Substitutions in a nanobody designed against the 3'-phosphoesterase domain of DNA ligase D

The starting design was a 124-residue nanobody (VHH), modelled against a surface formed mainly by strands and loops of a bacterial DNA ligase D 3'-phosphoesterase domain-containing protein. All structures and outcomes described here were computed, and none was measured.

Target sequence: MNGGPRFVIQRHAASTVTFDVRLEIGGVLVSWAVPKGPSTDPQQRRLAERTADHPLEYADYEGRVADGDHGAGTVIVWDTGTYENLTEEPVAEALADGHVKVWLHGEKLEGGYLLQRTRLGRDEPAWLMVKLDDEGADRRRDPAVTEPGSVLSDRRNEDL

Starting nanobody: DVQLVESGGGLVQPGGSLRLSCAASGFTSSIRIMGWFRQAPGKEREFIGAIHLRSGLKYYAVSEKGRFTISRDNSKNTLYLQMNSLRPEDTAVYYCAAKARVRTSGNPELANYWGQGTLVTVSS

Co-folded model of the target and the binder:
């Protein structure tokens, strides 16, 4: 009855907004910051920056970050669900090769996504997050802009 | 459609515990998220916590400080809220909520469903 490994996308609003895309791989949340957020349009290429791994417990967090401290912001769970690995090798090996391809089963996002390491970064490799052209693709949707609230509570970052 | 019926509310002393139940019926296979909200007199409705049914991910509003626990039975049709260390400020009408998928393709919209609420009174 296992639904597969988890994904979560947290919308983090501080001085700017970014979307933290996290995949459960090897007992941790492997993470990318995607400032423009994921797209449902296969023609869009969204810049992604690989960030520090997080403990699995972080997937649950919705609230203020470091309240009262400088650099504090707010976090909501923008989307969540399970994912399936679409590569032939295990997802951990795909991650090491810089070519993570997954099917997301979320509430805002459904379908195939590619996280691809590139050589376009300056000091460190940049990544791209790309929607695959499958039945979950929809060039007329832009949920990172039109659906900014929490999938859990309907609260927005500014409501916290 | 989905129907939600809360139960288990009542009068409890400060420091006490109470378990609320929410029975879901109707098209329950379409439910993706279930959660709890509360509304105290003269205040806005407040999110307490939720569970994403497919992943099992649980989320709690920070204000609860670990006093409240969400769970469900193996049938996946009943949601529980265990409330411990209750205080007078926890007095409110508690609502069960569900988000259910209305379409399986194209735009994956979720519709919101609410129970009627169950009153919890914490009196000294």

Residues are numbered sequentially along each chain, without an antibody numbering scheme. The binder gathered around target E107, which formed a salt bridge with R32 of CDR1, made a hydrogen bond with H52 of CDR2 and lay against L110 of CDR3. Binder I33, F37, F47 and A50 covered the target loop from V151 to R155, while binder K99 and N112 engaged the acidic D154 within it. Along CDR2, R54 met target H105, S55 and L57 rested on target R6, and Y59 contacted target D60 and L152. Each step was compared with the parent, meaning the best design up to that point.

Step 1. For predicted binding, L57I+L110N was strongly detrimental. The two leucines had contacted target R6 and E107, respectively, and the variant could not be placed reliably. Isoleucine branches closer to the backbone and asparagine is polar, so either could have spoiled a close fit. The starting design remained the parent.

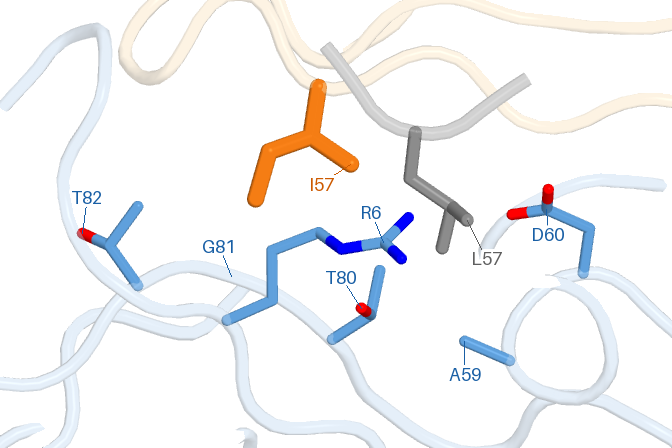
Binder L57I, with the old side chain in gray, the new one in orange and target residues, including R6, D60 and T80, in blue. The close-ups each come from a single predicted structure, whose polar contacts are dashed; the description keeps to bonds found in a majority of the models.

Step 2. Carrying I33F+N112D, the binder was predicted to interact far more weakly than the parent, and no dependable pose emerged. In CDR1, phenylalanine may have been too large for the space I33 occupied against target V151 and L152. In CDR3, aspartate put a negative charge where N112 had hydrogen-bonded to target D154, plausibly repelling it. Neither substitution was kept.

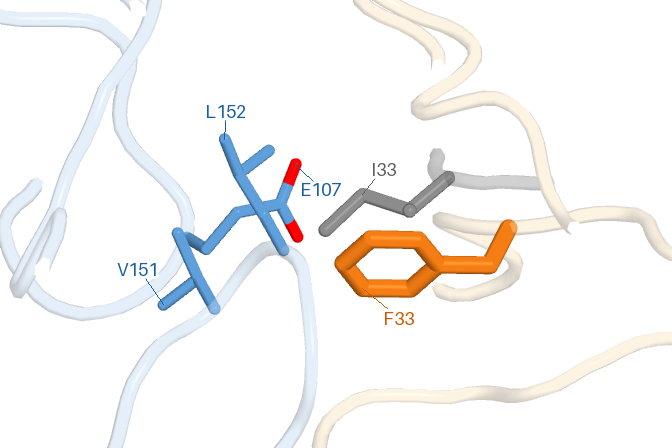
Binder I33F with target E107, V151 and L152.

Step 3. The binder with H52N+P108Y was computed to underperform the parent by a wide margin and was set aside. Binder H52 had touched target T80 and hydrogen-bonded to E107, while P108 in CDR3 had leaned on target R141. The variant's placement was uncertain, and this step alone could not apportion the loss.

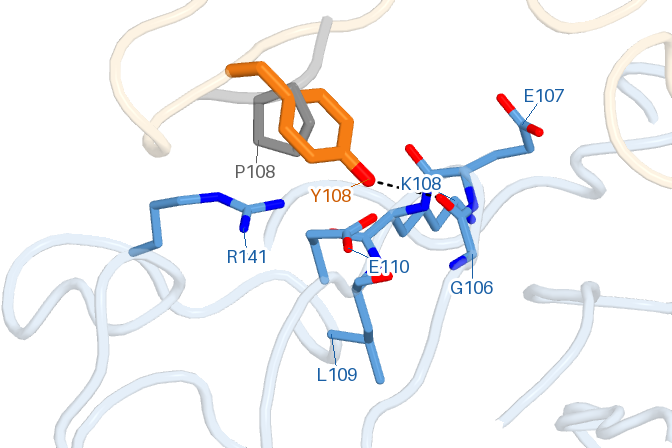
Binder P108Y with target E107, K108, E110 and R141.

Step 4. The V102I+P108Y+L110I variant was a much weaker predicted binder than the parent and was not retained. Of these CDR3 residues, V102 had made no persistent target contact, whereas P108 and L110 had met target R141 and E107. Removing a rigid proline or altering the neighbouring side chains may have reshaped the loop, but there was no reliable complex to inspect.

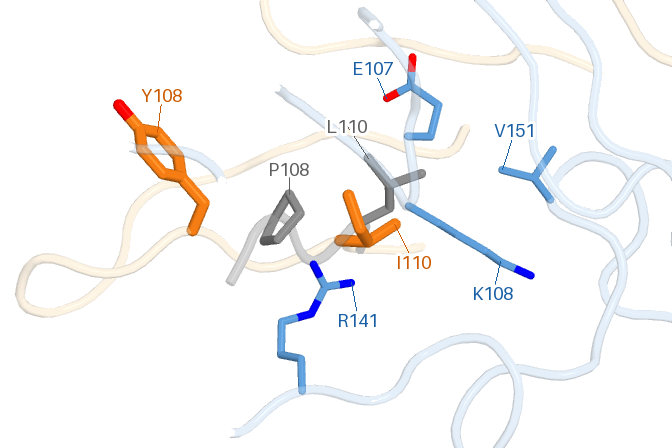
Binder P108Y+L110I, superimposed on the parent's pose, with target E107, K108, R141 and V151.

Step 5. H52N alone rendered the binder far less potent in predicted binding, and the parent stood. No well-defined pose remained, so this substitution was sufficient to produce a loss like that in step 3. Asparagine can form hydrogen bonds, but it probably lacked the reach that let histidine span target T80 and E107.

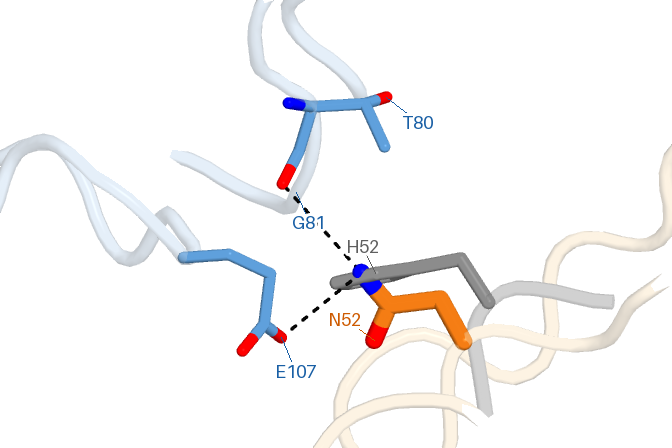
Binder H52N with target T80, G81 and E107.

Step 6. As a result of H52Q+R54Y+P108Y, predicted affinity was gained, and the variant became the parent. Binder Q52 preserved the hydrogen bond to target E107 and added one to the backbone of T80, consistent with glutamine reaching farther than asparagine. Binder Y54 lay against target H105 as arginine had, while Y108 left target R141 and only grazed E110. Elsewhere, binder I33 moved from target L152 to E107, and binder A50 and S55 lost their packing on target L152 and G81. No single substitution could be given the credit.

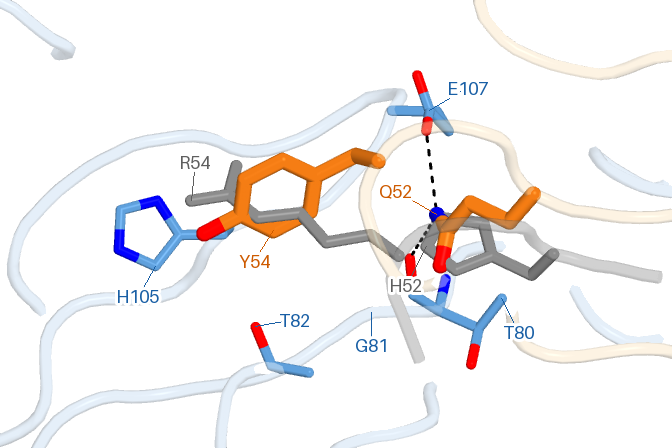
Binder H52Q+R54Y with target T80, T82, H105 and E107.

Step 7. As far as modelled binding went, S55I was highly detrimental and was dropped. This CDR2 serine had brushed target T82 and the N-terminal residues M1 to G3. With isoleucine, the binder found no convincing position, suggesting that the site had little room for a bulky side chain despite its light contacts.

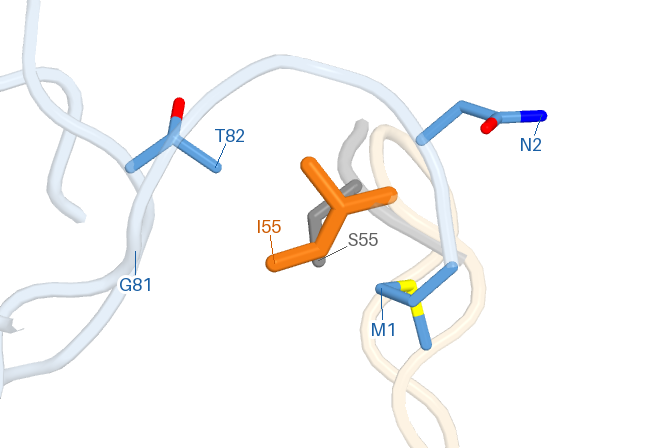
Binder S55I with target M1, N2, G81 and T82.

Step 8. With I33V+Y59R+S105A, the computed interaction was far weaker than that of the parent, which was kept. Binder I33 had contacted target E107 and V151, and S105 in CDR3 had skimmed target R140. Binder Y59 had nestled against target D60, T80 and L152, hydrogen-bonding to T80. Exchanging that ring for a flexible, charged chain was a plausible cause, although the unresolved pose and accompanying substitutions left this open.

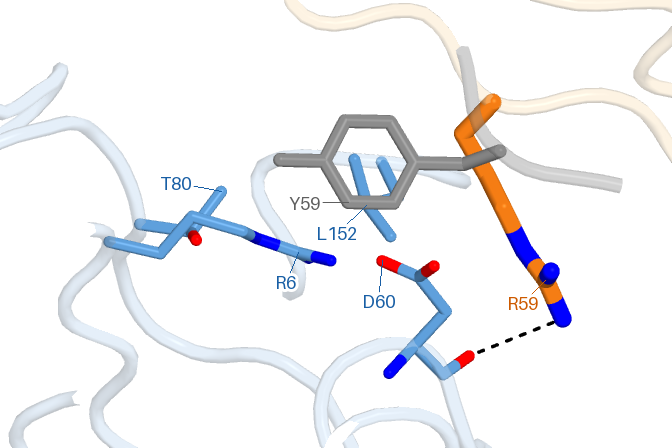
Binder Y59R with target R6, D60, T80 and L152.

Step 9. The binder with R32N+Y59V was predicted to underperform the parent and was not carried forward. Binder N32 still touched target E107, but a hydrogen bond replaced the salt bridge. Binder V59 retained target D60 and L152 while losing both packing and hydrogen bonding to T80. A new hydrogen bond from binder R101 to the backbone of target E107 apparently did not compensate.

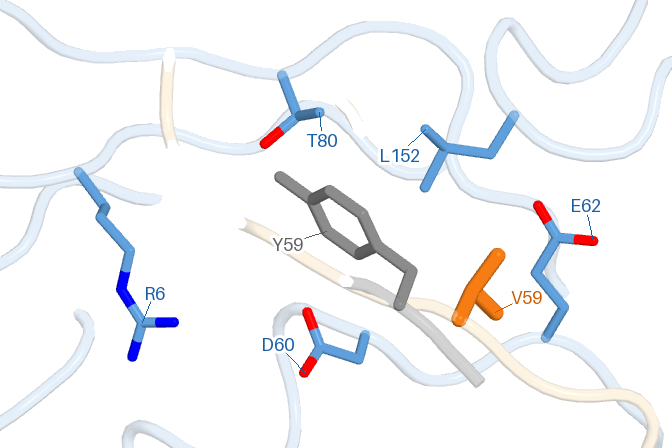
Binder Y59V with target D60, E62, T80 and L152.

Step 10. The Q52N+N107D variant was modelled as a far weaker binder than the parent and was discarded. It had no trustworthy pose. Shortening binder Q52 by a methylene group may have broken its hydrogen bonds to target T80 and E107, in line with step 5. However, N107 in CDR3 had contacted target R141, and its replacement could also have contributed.

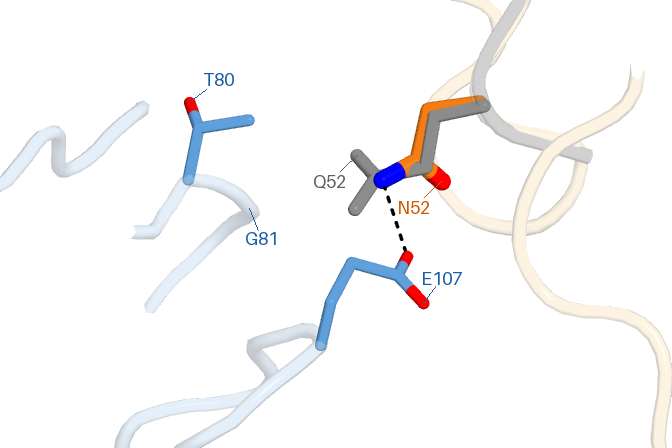
Binder Q52N with target T80, G81 and E107.

Step 11. I33T+Y54D made the binder much less effective at binding in the prediction, leaving the parent unchanged. Threonine reduced the nonpolar surface that binder I33 had offered target V151 and E107, and aspartate removed the ring that had rested on target H105. Either loss of packing could have mattered, but the complex was too uncertain to distinguish them.

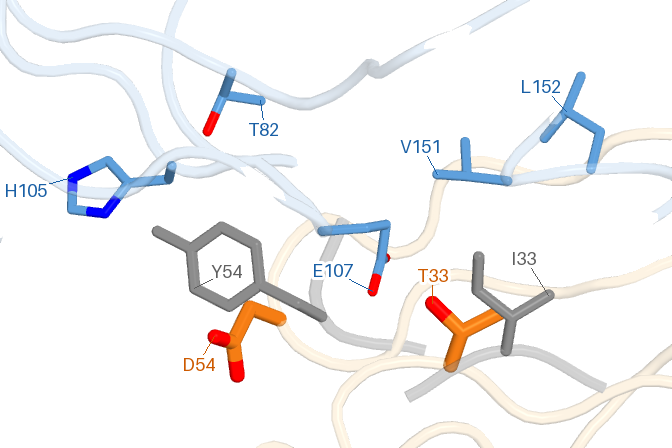
Binder I33T+Y54D with target H105, E107, V151 and L152.

Step 12. With S55R+Y59F, much predicted affinity was lost, and the pair was rejected. Binder R55 pressed against target T82 and R6, bringing like charges together in a probably unfavorable arrangement. Binder F59 still met target D60 and L152 but, lacking the hydroxyl, no longer engaged T80. The contacts of binder L57 with target R6 and binder V62 with target Y61 also disappeared.

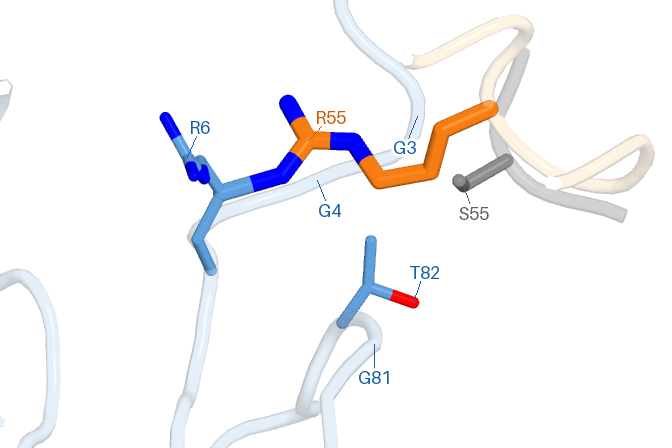
Binder S55R with target R6, G81 and T82.

Step 13. For predicted binding, Y108P was beneficial. The tyrosine had made only glancing contact with target E110, whereas the restored proline settled against target R141 and may also have stiffened CDR3. The gain in step 6 therefore appeared to have come despite P108Y. This variant became the parent, differing from the start by H52Q+R54Y.

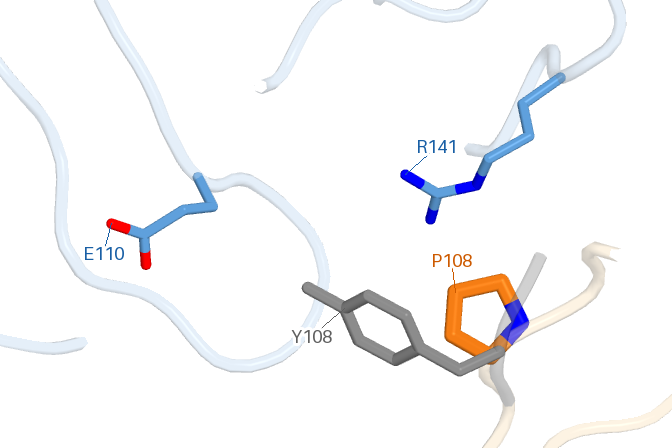
Binder Y108P with target E110 and R141.

Step 14. Carrying Q52H, the binder formed a far weaker modelled interaction than the parent, so glutamine stayed. Histidine touched target T80 and hydrogen-bonded to E107, but the bond to the T80 backbone was gone and the binder shifted. Binder L57 gained contacts with target A59, D60 and T80. Meanwhile, binder I33 left target E107, binder F37 left target S153, and binder Y54 lost a hydrogen bond to the backbone of target T82. The cost may thus have been spread across the interface.

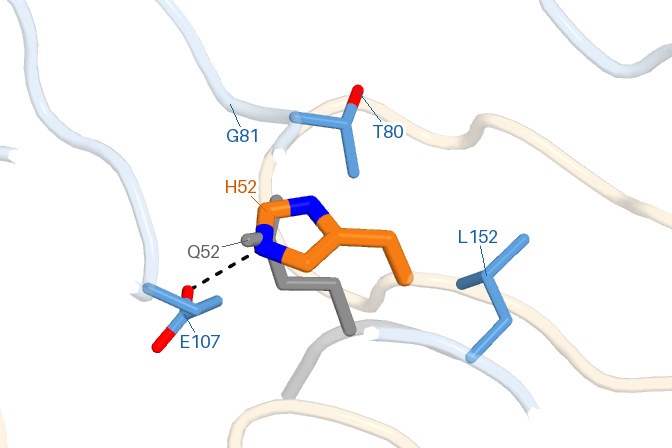
Binder Q52H with target T80, G81, E107 and L152.

Step 15. The binder with Y59R+G106A fell far short of the parent in predicted binding and was not adopted. Binder G106, in CDR3, had no lasting target contact, whereas Y59 had engaged target D60, T80 and L152. As in step 8, a variant containing R59 could not be positioned with confidence. This pointed toward loss of the tyrosine, without excluding an effect of alanine on the loop.

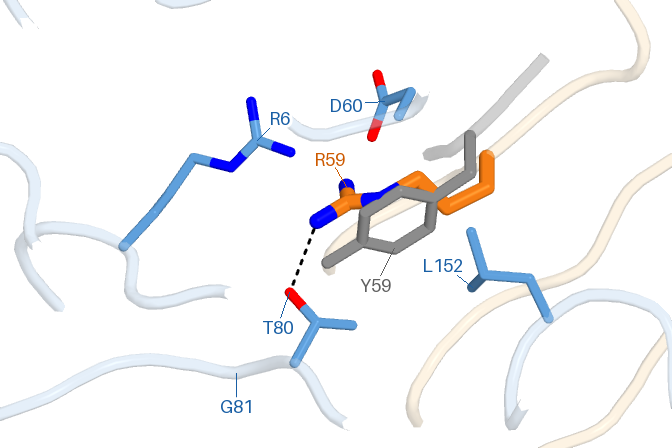
Binder Y59R with target D60, T80, G81 and L152.

Step 16. The Q52H+G106I variant was a stronger predicted binder than the parent and replaced it. Binder H52 again touched target T80 and hydrogen-bonded to E107. Binder I33 and A50 regained target L152 and binder F47 reached target E62, while I33 left target E107 and Y54 lost its hydrogen bonding to target T82. Only G106I separated this variant from that of step 14, so it accounted for the difference between them. Yet I106 made no stable target contact that would explain this, and it may have acted through the shape of CDR3.

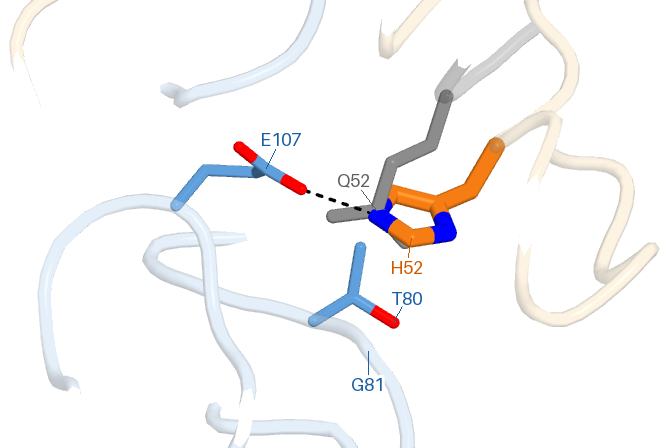
Binder Q52H with target T80, G81 and E107.

The best design overall was that of step 16. It differed from the start by R54Y+G106I and was predicted to bind far better, with a confidently modelled interface.

Final nanobody: DVQLVESGGGLVQPGGSLRLSCAASGFTSSIRIMGWFRQAPGKEREFIGAIHLYSGLKYYAVSEKGRFTISRDNSKNTLYLQMNSLRPEDTAVYYCAAKARVRTSINPELANYWGQGTLVTVSS

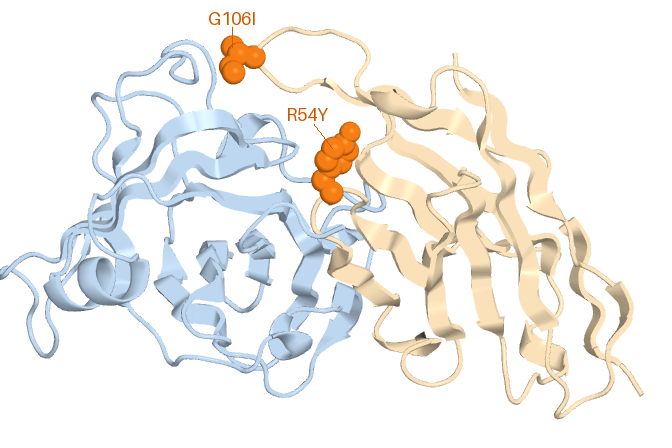
The final complex, with the target in pale blue, the binder in pale orange and the R54Y+G106I side chains as orange spheres.

The predictions favored a binder that surrounded target E107 with positive charges and hydrogen-bond donors. In the final design, binder R32 and R101 formed salt bridges to it, H52 supplied a hydrogen bond and L110 packed alongside. Binder position 52 appeared to need reach: every asparagine variant fared poorly, glutamine was preferred to histidine alongside Y54 and G106, and histidine served well once I106 was present.

The target loop from V151 to R155 was best matched by nonpolar binder residues I33, F37, F47 and A50, with K99 and N112 complementing target D154. Binder Y59 linked this patch to target D60 and T80 through its ring and hydroxyl. Every variant replacing it ranked lower, although each carried other substitutions. The framework extended the interface, with binder Y60 and V62 forming backbone hydrogen bonds along target D60 to E62, and binder K65 pairing with target D60.

The predictions also favored a small serine at binder position 55 and proline over tyrosine at 108. They disfavored bulk or positive charge at 55, beside target R6. On the less direct evidence of combined substitutions, they also argued against acidic residues at binder positions 54 and 112, and against replacing the medium-sized hydrophobic side chains at 33, 57 and 110.